# Editing a minibinder against a CheW-like protein

The target is a CheW-like domain-containing protein from unclassified candidate division Zixibacteria: MKQYLCFKVRGHLLGIDISNVIEIMKPESNRLSSLTSESGTFEFQGRTLTAIHLGDVLLGEQVKYDTSNRVLISRLGDLKAGLIVDSAEEILRITDEKINPPDSASTPLNREFLEGYIALEERNIYLVSTEKLQNLVRVS

The starting binder has 69 residues: MTEEERDERYFDLLERASFEDLKAFLEERGIEGVNVEAIDEPAHLALVALRFYEEGFDDADFEALEALV

Predicted complex (target, then binder):
Amino acid sequence: MKQYLCFKVRGHLLGIDISNVIEIMKPESNRLSSLTSESGTFEFQGRTLTAIHLGDVLLGEQVKYDTSNRVLISRLGDLKAGLIVDSAEEILRITDEKINPPDSASTPLNREFLEGYIALEERNIYLVSTEKLQNLVRVS
Amino acid sequence: MTEEERDERYFDLLERASFEDLKAFLEERGIEGVNVEAIDEPAHLALVALRFYEEGFDDADFEALEALV
Repeated sequence: MKQYLCFKVRGHLLGIDISNVIEIMKPESNRLSSLTSESGTFEFQGRTLTAIHLGDVLLGEQVKYDTSNRVLISRLGDLKAGLIVDSAEEILRITDEKINPPDSASTPLNREFLEGYIALEERNIYLVSTEKLQNLVRVS
Repeated sequence: MTEEERDERYFDLLERASFEDLKAFLEERGIEGVNVEAIDEPAHLALVALRFYEEGFDDADFEALEALV
């Protein structure tokens, strides 16, 4: 049984393994410019973290955001980063048998960063891979 | 009670507890490094509740939470 934090990006319902979510942060109005900068960094608990804009990463769309957005402070392997999302929705418990391979999904989302999806009666939840997202922070 | 049965019991309580009752429960426990009072979203509160459970939720905690639902 695995647990996923469900969240939205541009109307798409997504999930991340909650064992990798440290905190949910609200952007402060006086810090919005650092989240939009090309460097894509922000401060969390006295440390500077990379911001990953999931709308850009998964859809190739520039994300406009404000204080209504949320930042998922997440563990990506040995690294930490902030995932910029539109909203946090709920926590779901899922068995591994219900997770479908990402290649079988019909979705505009970039499958390079997905680990699978869950098919629900009315909608799909697309699961992001923290391992694959880690490559966006790691300089090689 | 098995670990799986204990987990199911906890999740059932989280689903039944109101936001305000769960928030008050977590505030009373004094979770280190978390400002529970500032939490205004159910998903965020649920995340904190899961972390608290994983850190050693005992029978007294179960009794206190069960009394709220």

The site is mostly strand, with hydrophobic target residues I18, V21, I24, A88 and I91 alongside positively charged K26, R70 and R93. The binder presents helix 3, the loop before it, and helix 1. All structures and binding effects here are computed, and none has been checked by experiment. Each mutant is made from, and compared with, the best design so far, called the incumbent.

## H44→Y

In binder helix 3, H44 hydrogen-bonds to target E23 and rests against I24. What's the verdict on tyrosine?

Prediction: Favourable, with improved binding, so this mutant becomes the incumbent. Y44 lies against both target residues without the hydrogen bond, while binder L47 loses touch with them. The larger ring probably covers this patch better.

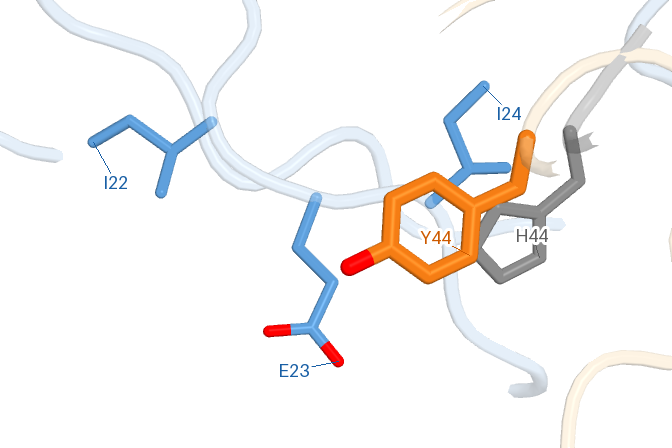
H44→Y, with the old side chain gray, the new one orange, and target I22, E23 and I24 blue. Only one of the repeated predictions is pictured each time, with dashes for its possible hydrogen bonds; some don't hold up in repeat predictions, and the text doesn't count them.

## E41→L

Binder loop residue E41 forms a salt bridge with target R70. What would you expect from leucine here?

Prediction: Expect much weaker binding. The incumbent stays. The mutant has no reliable bound arrangement, plausibly because leucine cannot pair with the arginine's charge.

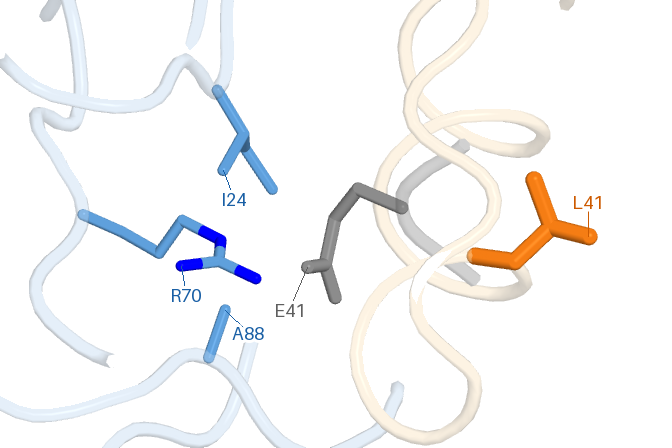
E41→L beside target I24, R70 and A88.

## A43→I

A43, in binder helix 3, sits against target A88. True or false: isoleucine would boost affinity.

Prediction: False; modelled affinity stays about level, and alanine remains. I43 also reaches target I24 and E89, so there seems to be room for bulk but little reward.

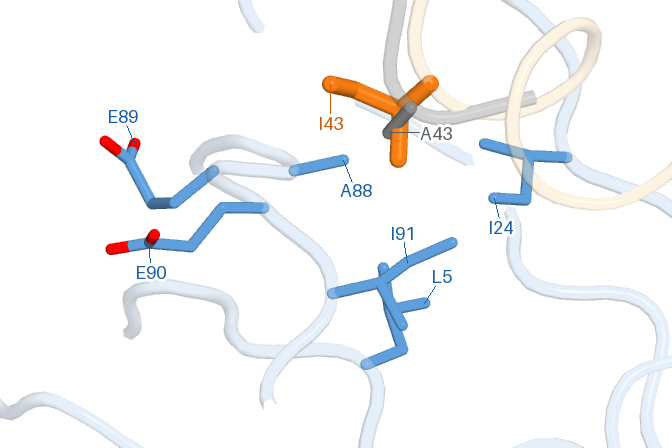
A43→I among target residues including I24, A88 and E89.

## E41→M

Methionine replaces binder E41, the partner of target R70. How does complex formation respond?

Prediction: It is strongly disfavoured, and the edit is dropped. No dependable pose emerges. Methionine is more flexible than leucine, but flexibility apparently cannot substitute for charge.

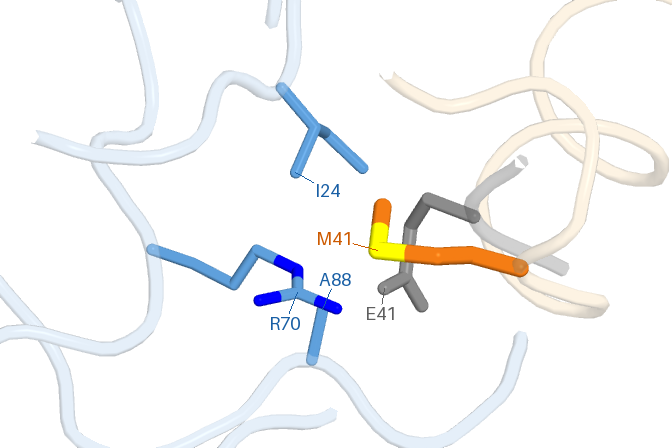
E41→M near target I24, R70 and A88.

## Y44→V

The binder's Y44 ring covers target E23 and I24. What's the verdict on valine?

Prediction: Unfavourable, with far weaker binding expected, so tyrosine stays. The binder's placement becomes uncertain. Valine may be too short to cover the patch, and its branching generally suits helices poorly.

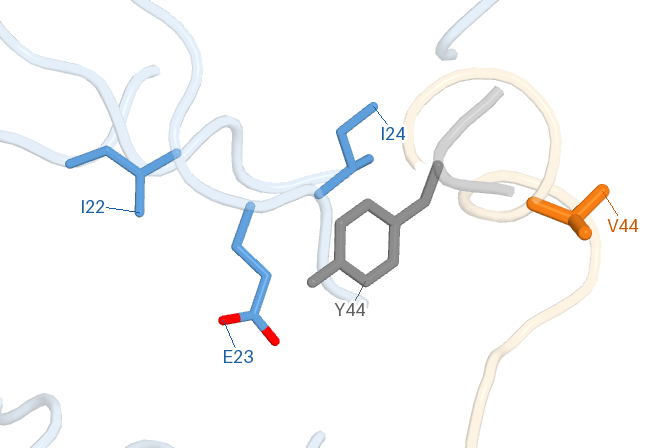
Y44→V laid onto the earlier design's pose, with target I22, E23 and I24.

## E8→Q + L50→V + E54→Y

In binder helix 1, E8 pairs with target R93. In helix 3, L50 contacts target I91 and E54 grazes target Q3. What would you expect from glutamine, valine and tyrosine, respectively?

Prediction: Expect far weaker binding. None of the edits is kept, and the complex cannot be modelled confidently. Shortening L50 may cost hydrophobic contact, but this mutant cannot separate the three effects.

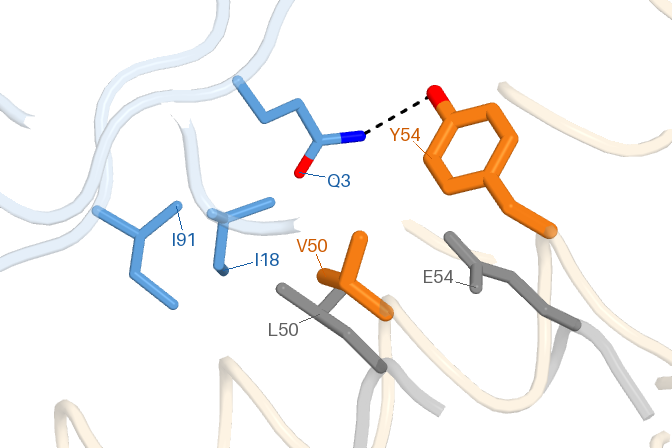
L50→V + E54→Y with target Q3, I18 and I91.

## D40→E

D40, in the binder loop, makes a salt bridge to target K26. True or false: the longer glutamate would raise affinity.

Prediction: False; computed affinity is roughly unchanged, and D40 stays. E40 keeps the bridge, suggesting that this pairing tolerates either length.

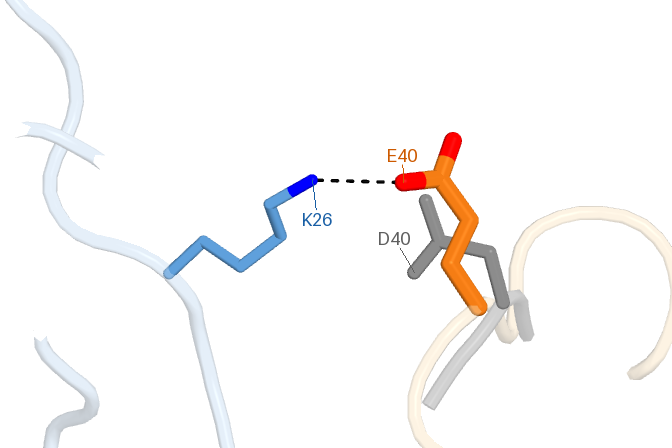
D40→E beside target K26.

## R51→M

From binder helix 3, R51 hydrogen-bonds to the backbone of target V21 and I22. What does methionine do to complex formation?

Prediction: Complex formation is strongly disfavoured, and the incumbent stands. No convincing pose remains, probably because methionine's side chain cannot donate hydrogen bonds to backbone carbonyls.

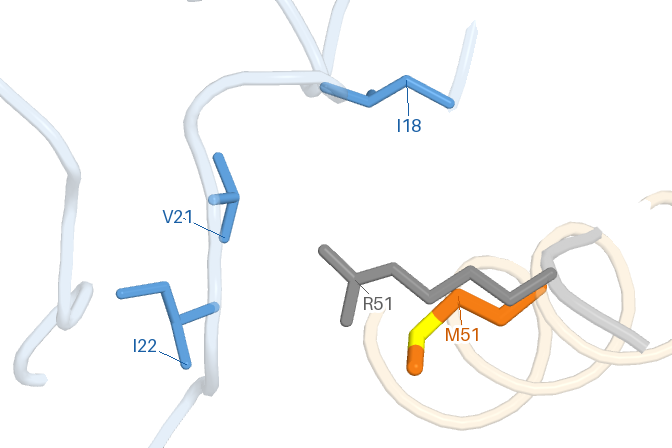
R51→M with target I18, V21 and I22.

## E41→W

Binder E41 still pairs with target R70. What's the verdict on tryptophan?

Prediction: Unfavourable, with much weaker modelled binding and no trustworthy pose. E41 stays. Aromatic rings can stack on arginine, but leucine, methionine and tryptophan all lack the negative charge, making its loss the likeliest cause.

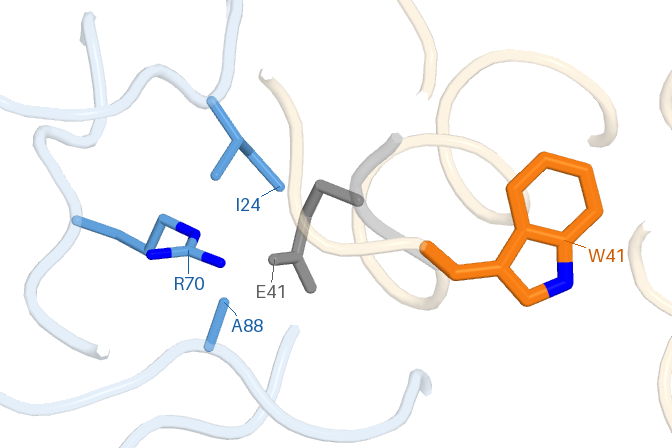
W41, from E41→W, laid onto the earlier design's pose near target I24, R70 and A88.

## Y44→E

Glutamate replaces binder Y44, which lies against target E23 and I24. What would you expect?

Prediction: Expect weaker binding, so Y44 is retained. E44 bridges to target K26, and binder D12 and E15 to target R93, while binder L47 trades target V21 for E23. The added salt bridges apparently do not repay the lost ring packing.

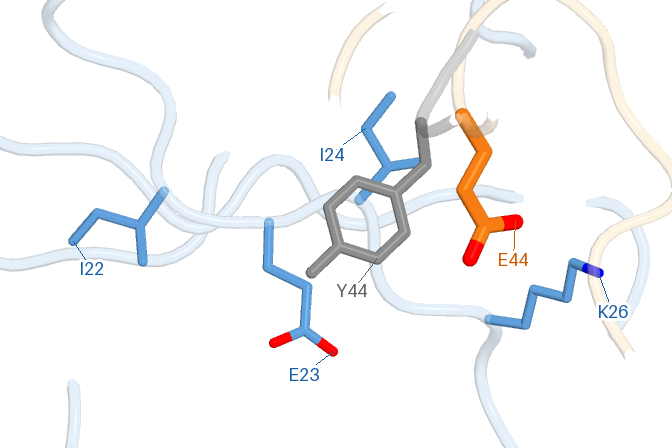
Y44→E with target I22, E23, I24 and K26.

## F11→S + Y44→R + A46→M

F11, in binder helix 1, leans on target R93. In helix 3, Y44 covers target E23 and I24, and A46 brushes target I91. True or false: serine, arginine and methionine, respectively, would boost affinity.

Prediction: False; predicted affinity goes down, and all three edits are discarded. The pose is unresolved. Losing two aromatic rings may matter, though no single edit can be blamed.

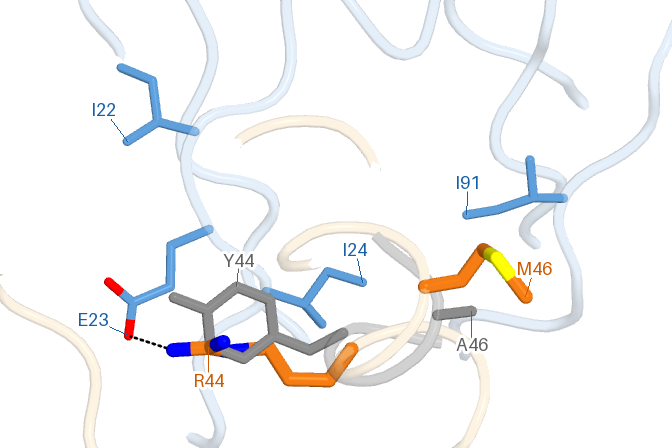
Y44→R + A46→M with target I22, E23, I24 and I91.

## E8→Q

This time glutamine alone replaces binder E8, a salt-bridge partner of target R93. How does complex formation fare?

Prediction: It is favoured, giving a new incumbent. Q8 hydrogen-bonds to R93, so a neutral partner seems sufficient. The earlier loss with E8→Q + L50→V + E54→Y therefore probably involves its helix 3 edits.

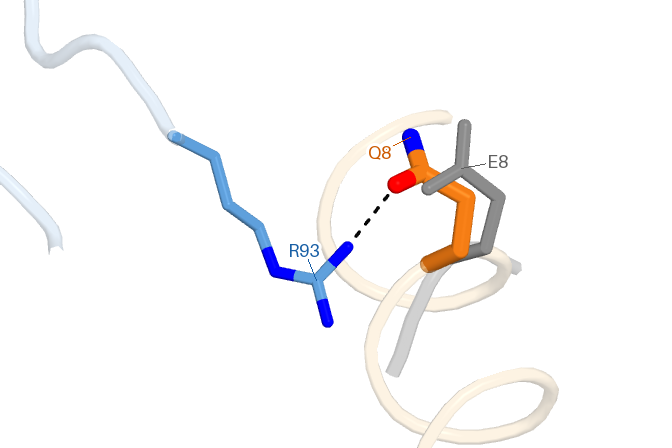
E8→Q beside target R93.

## D7→A

In the incumbent, D7 of helix 1 forms a salt bridge with target R93. What's the verdict on alanine?

Prediction: Favourable; computed binding improves, and the edit is carried forward. A7 hardly reaches R93, but binder E4 now contacts target M1, and binder L50 meets target Q3. Removing the acid may let the binder settle better.

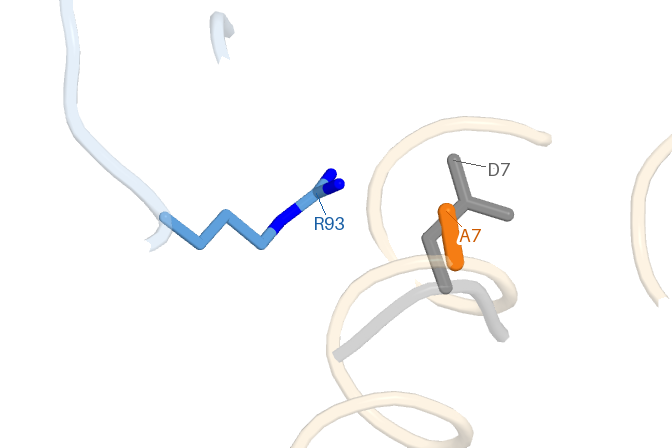
D7→A near target R93.

## Q8→E

Binder Q8 hydrogen-bonds to target R93. What would you expect from restoring glutamate, now with A7 next door?

Prediction: Expect much weaker binding. Q8 stays. E8 makes only glancing contact with R93, binder E4 loses target M1 and R93, and binder L50 loses target Q3. A charge here seems to unsettle the surrounding contacts.

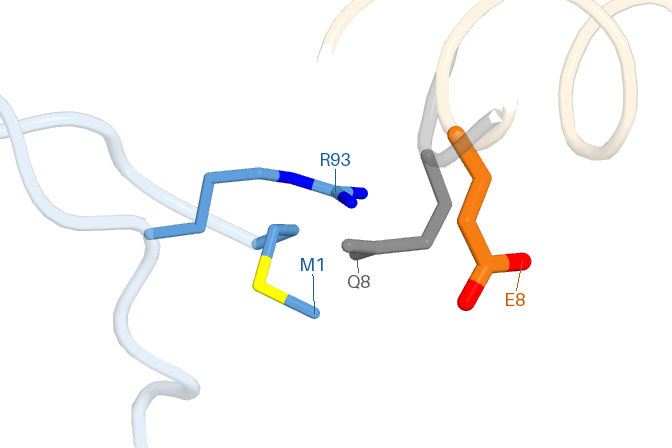
Q8→E with target M1 and R93.

## E15→Q

E15, in binder helix 1, has no lasting contact with the target. True or false: glutamine would increase affinity.

Prediction: True, predicted affinity goes up, and this mutant takes over as incumbent. Q15 has no steady partner either, so contacts do not explain the gain. Reducing the helix's negative charge may help.

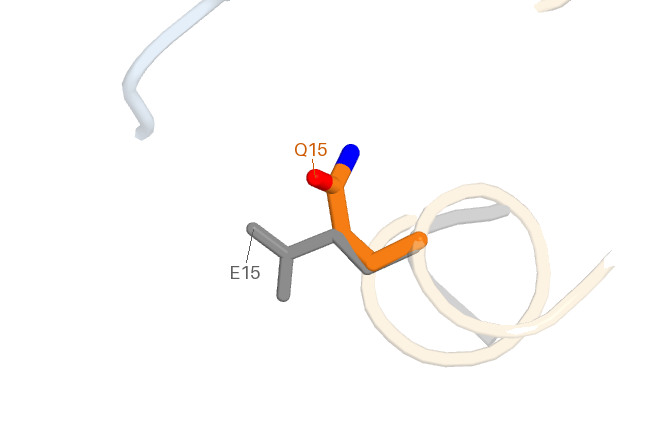
E15→Q, with no target residue close enough to draw.

## E41→D + R51→K + F57→M

Binder E41 pairs with target R70, binder R51 bonds to the backbone of target V21 and I22, and binder loop residue F57 has no steady target contact. How do aspartate, lysine and methionine, respectively, affect complex formation?

Prediction: Complex formation is favoured, and all three edits join the incumbent. D41 keeps the bridge, K51 bonds to the backbone of target I18 and V21, and M57 finds no lasting partner. Binder A43 and L47 gain contact with target A88 and I24, respectively. Shorter side chains with the same charges may seat the binder better, but credit cannot be assigned individually.

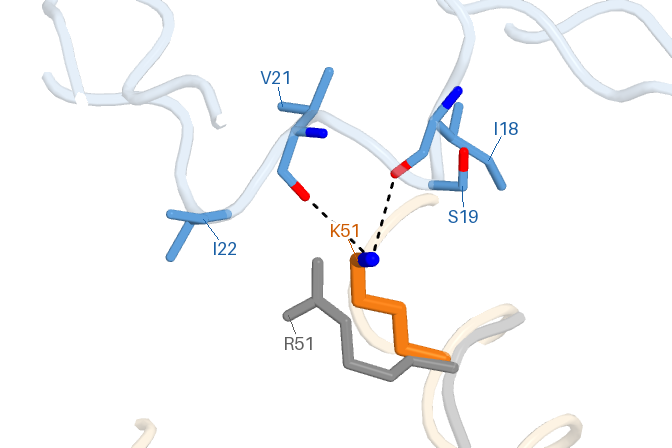
R51→K with target I18, S19, V21 and I22.

## A43→I

Binder A43 rests on target A88, now with D41 nearby in the binder loop. What's the verdict on isoleucine in this setting?

Prediction: Neutral. Modelled binding is about the same, and alanine stays. I43 adds contact with target E89, which again appears to be worth little.

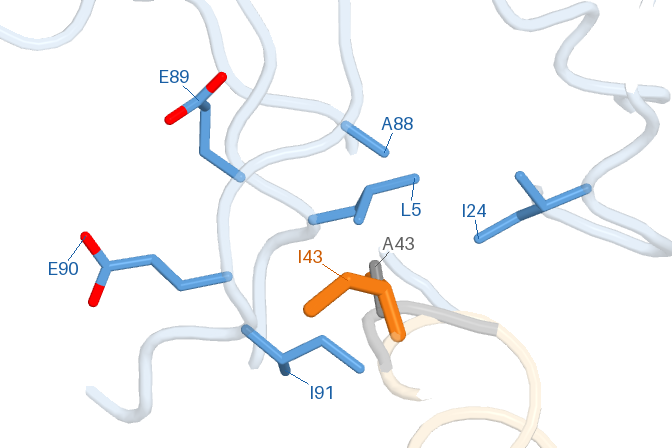
A43→I among target residues including A88, E89 and I91.

## What this target wants

The best design carries D7→A + E8→Q + E15→Q + E41→D + H44→Y + R51→K + F57→M: MTEEERAQRYFDLLQRASFEDLKAFLEERGIEGVNVEAIDDPAYLALVALKFYEEGMDDADFEALEALV

It is predicted to bind far better than the starting design, with a confidently modelled interface.

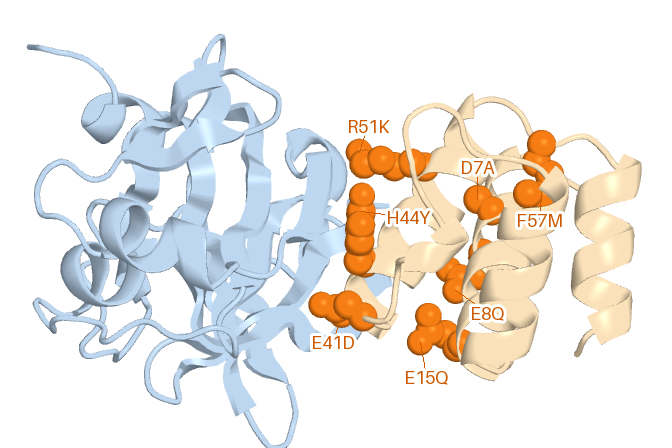
The final complex, with the target pale blue, the binder pale orange, and side chains that differ from the start as orange spheres.

The predictions favour an acid at binder position 41 facing target R70, tyrosine at 44 over target E23 and I24, and a positively charged hydrogen-bond donor at 51 for the target backbone around V21. Either acid at 40 serves target K26. Binder L47 and L50 cover the target's hydrophobic I18, V21, I24 and I91, though neither leucine is tested alone, and alanine suffices at 43.

Around target R93, the favoured helix 1 offers a salt bridge from E4, a hydrogen bond from Q8 and packing from F11, with neutral residues at 7 and 15.

The predictions argue against hydrophobic replacements at binder position 41, valine or glutamate at 44, methionine at 51, and glutamate at 8. Each salt bridge needs judging separately: the one to target R70 appears essential, whereas target R93 is better served by fewer acids nearby.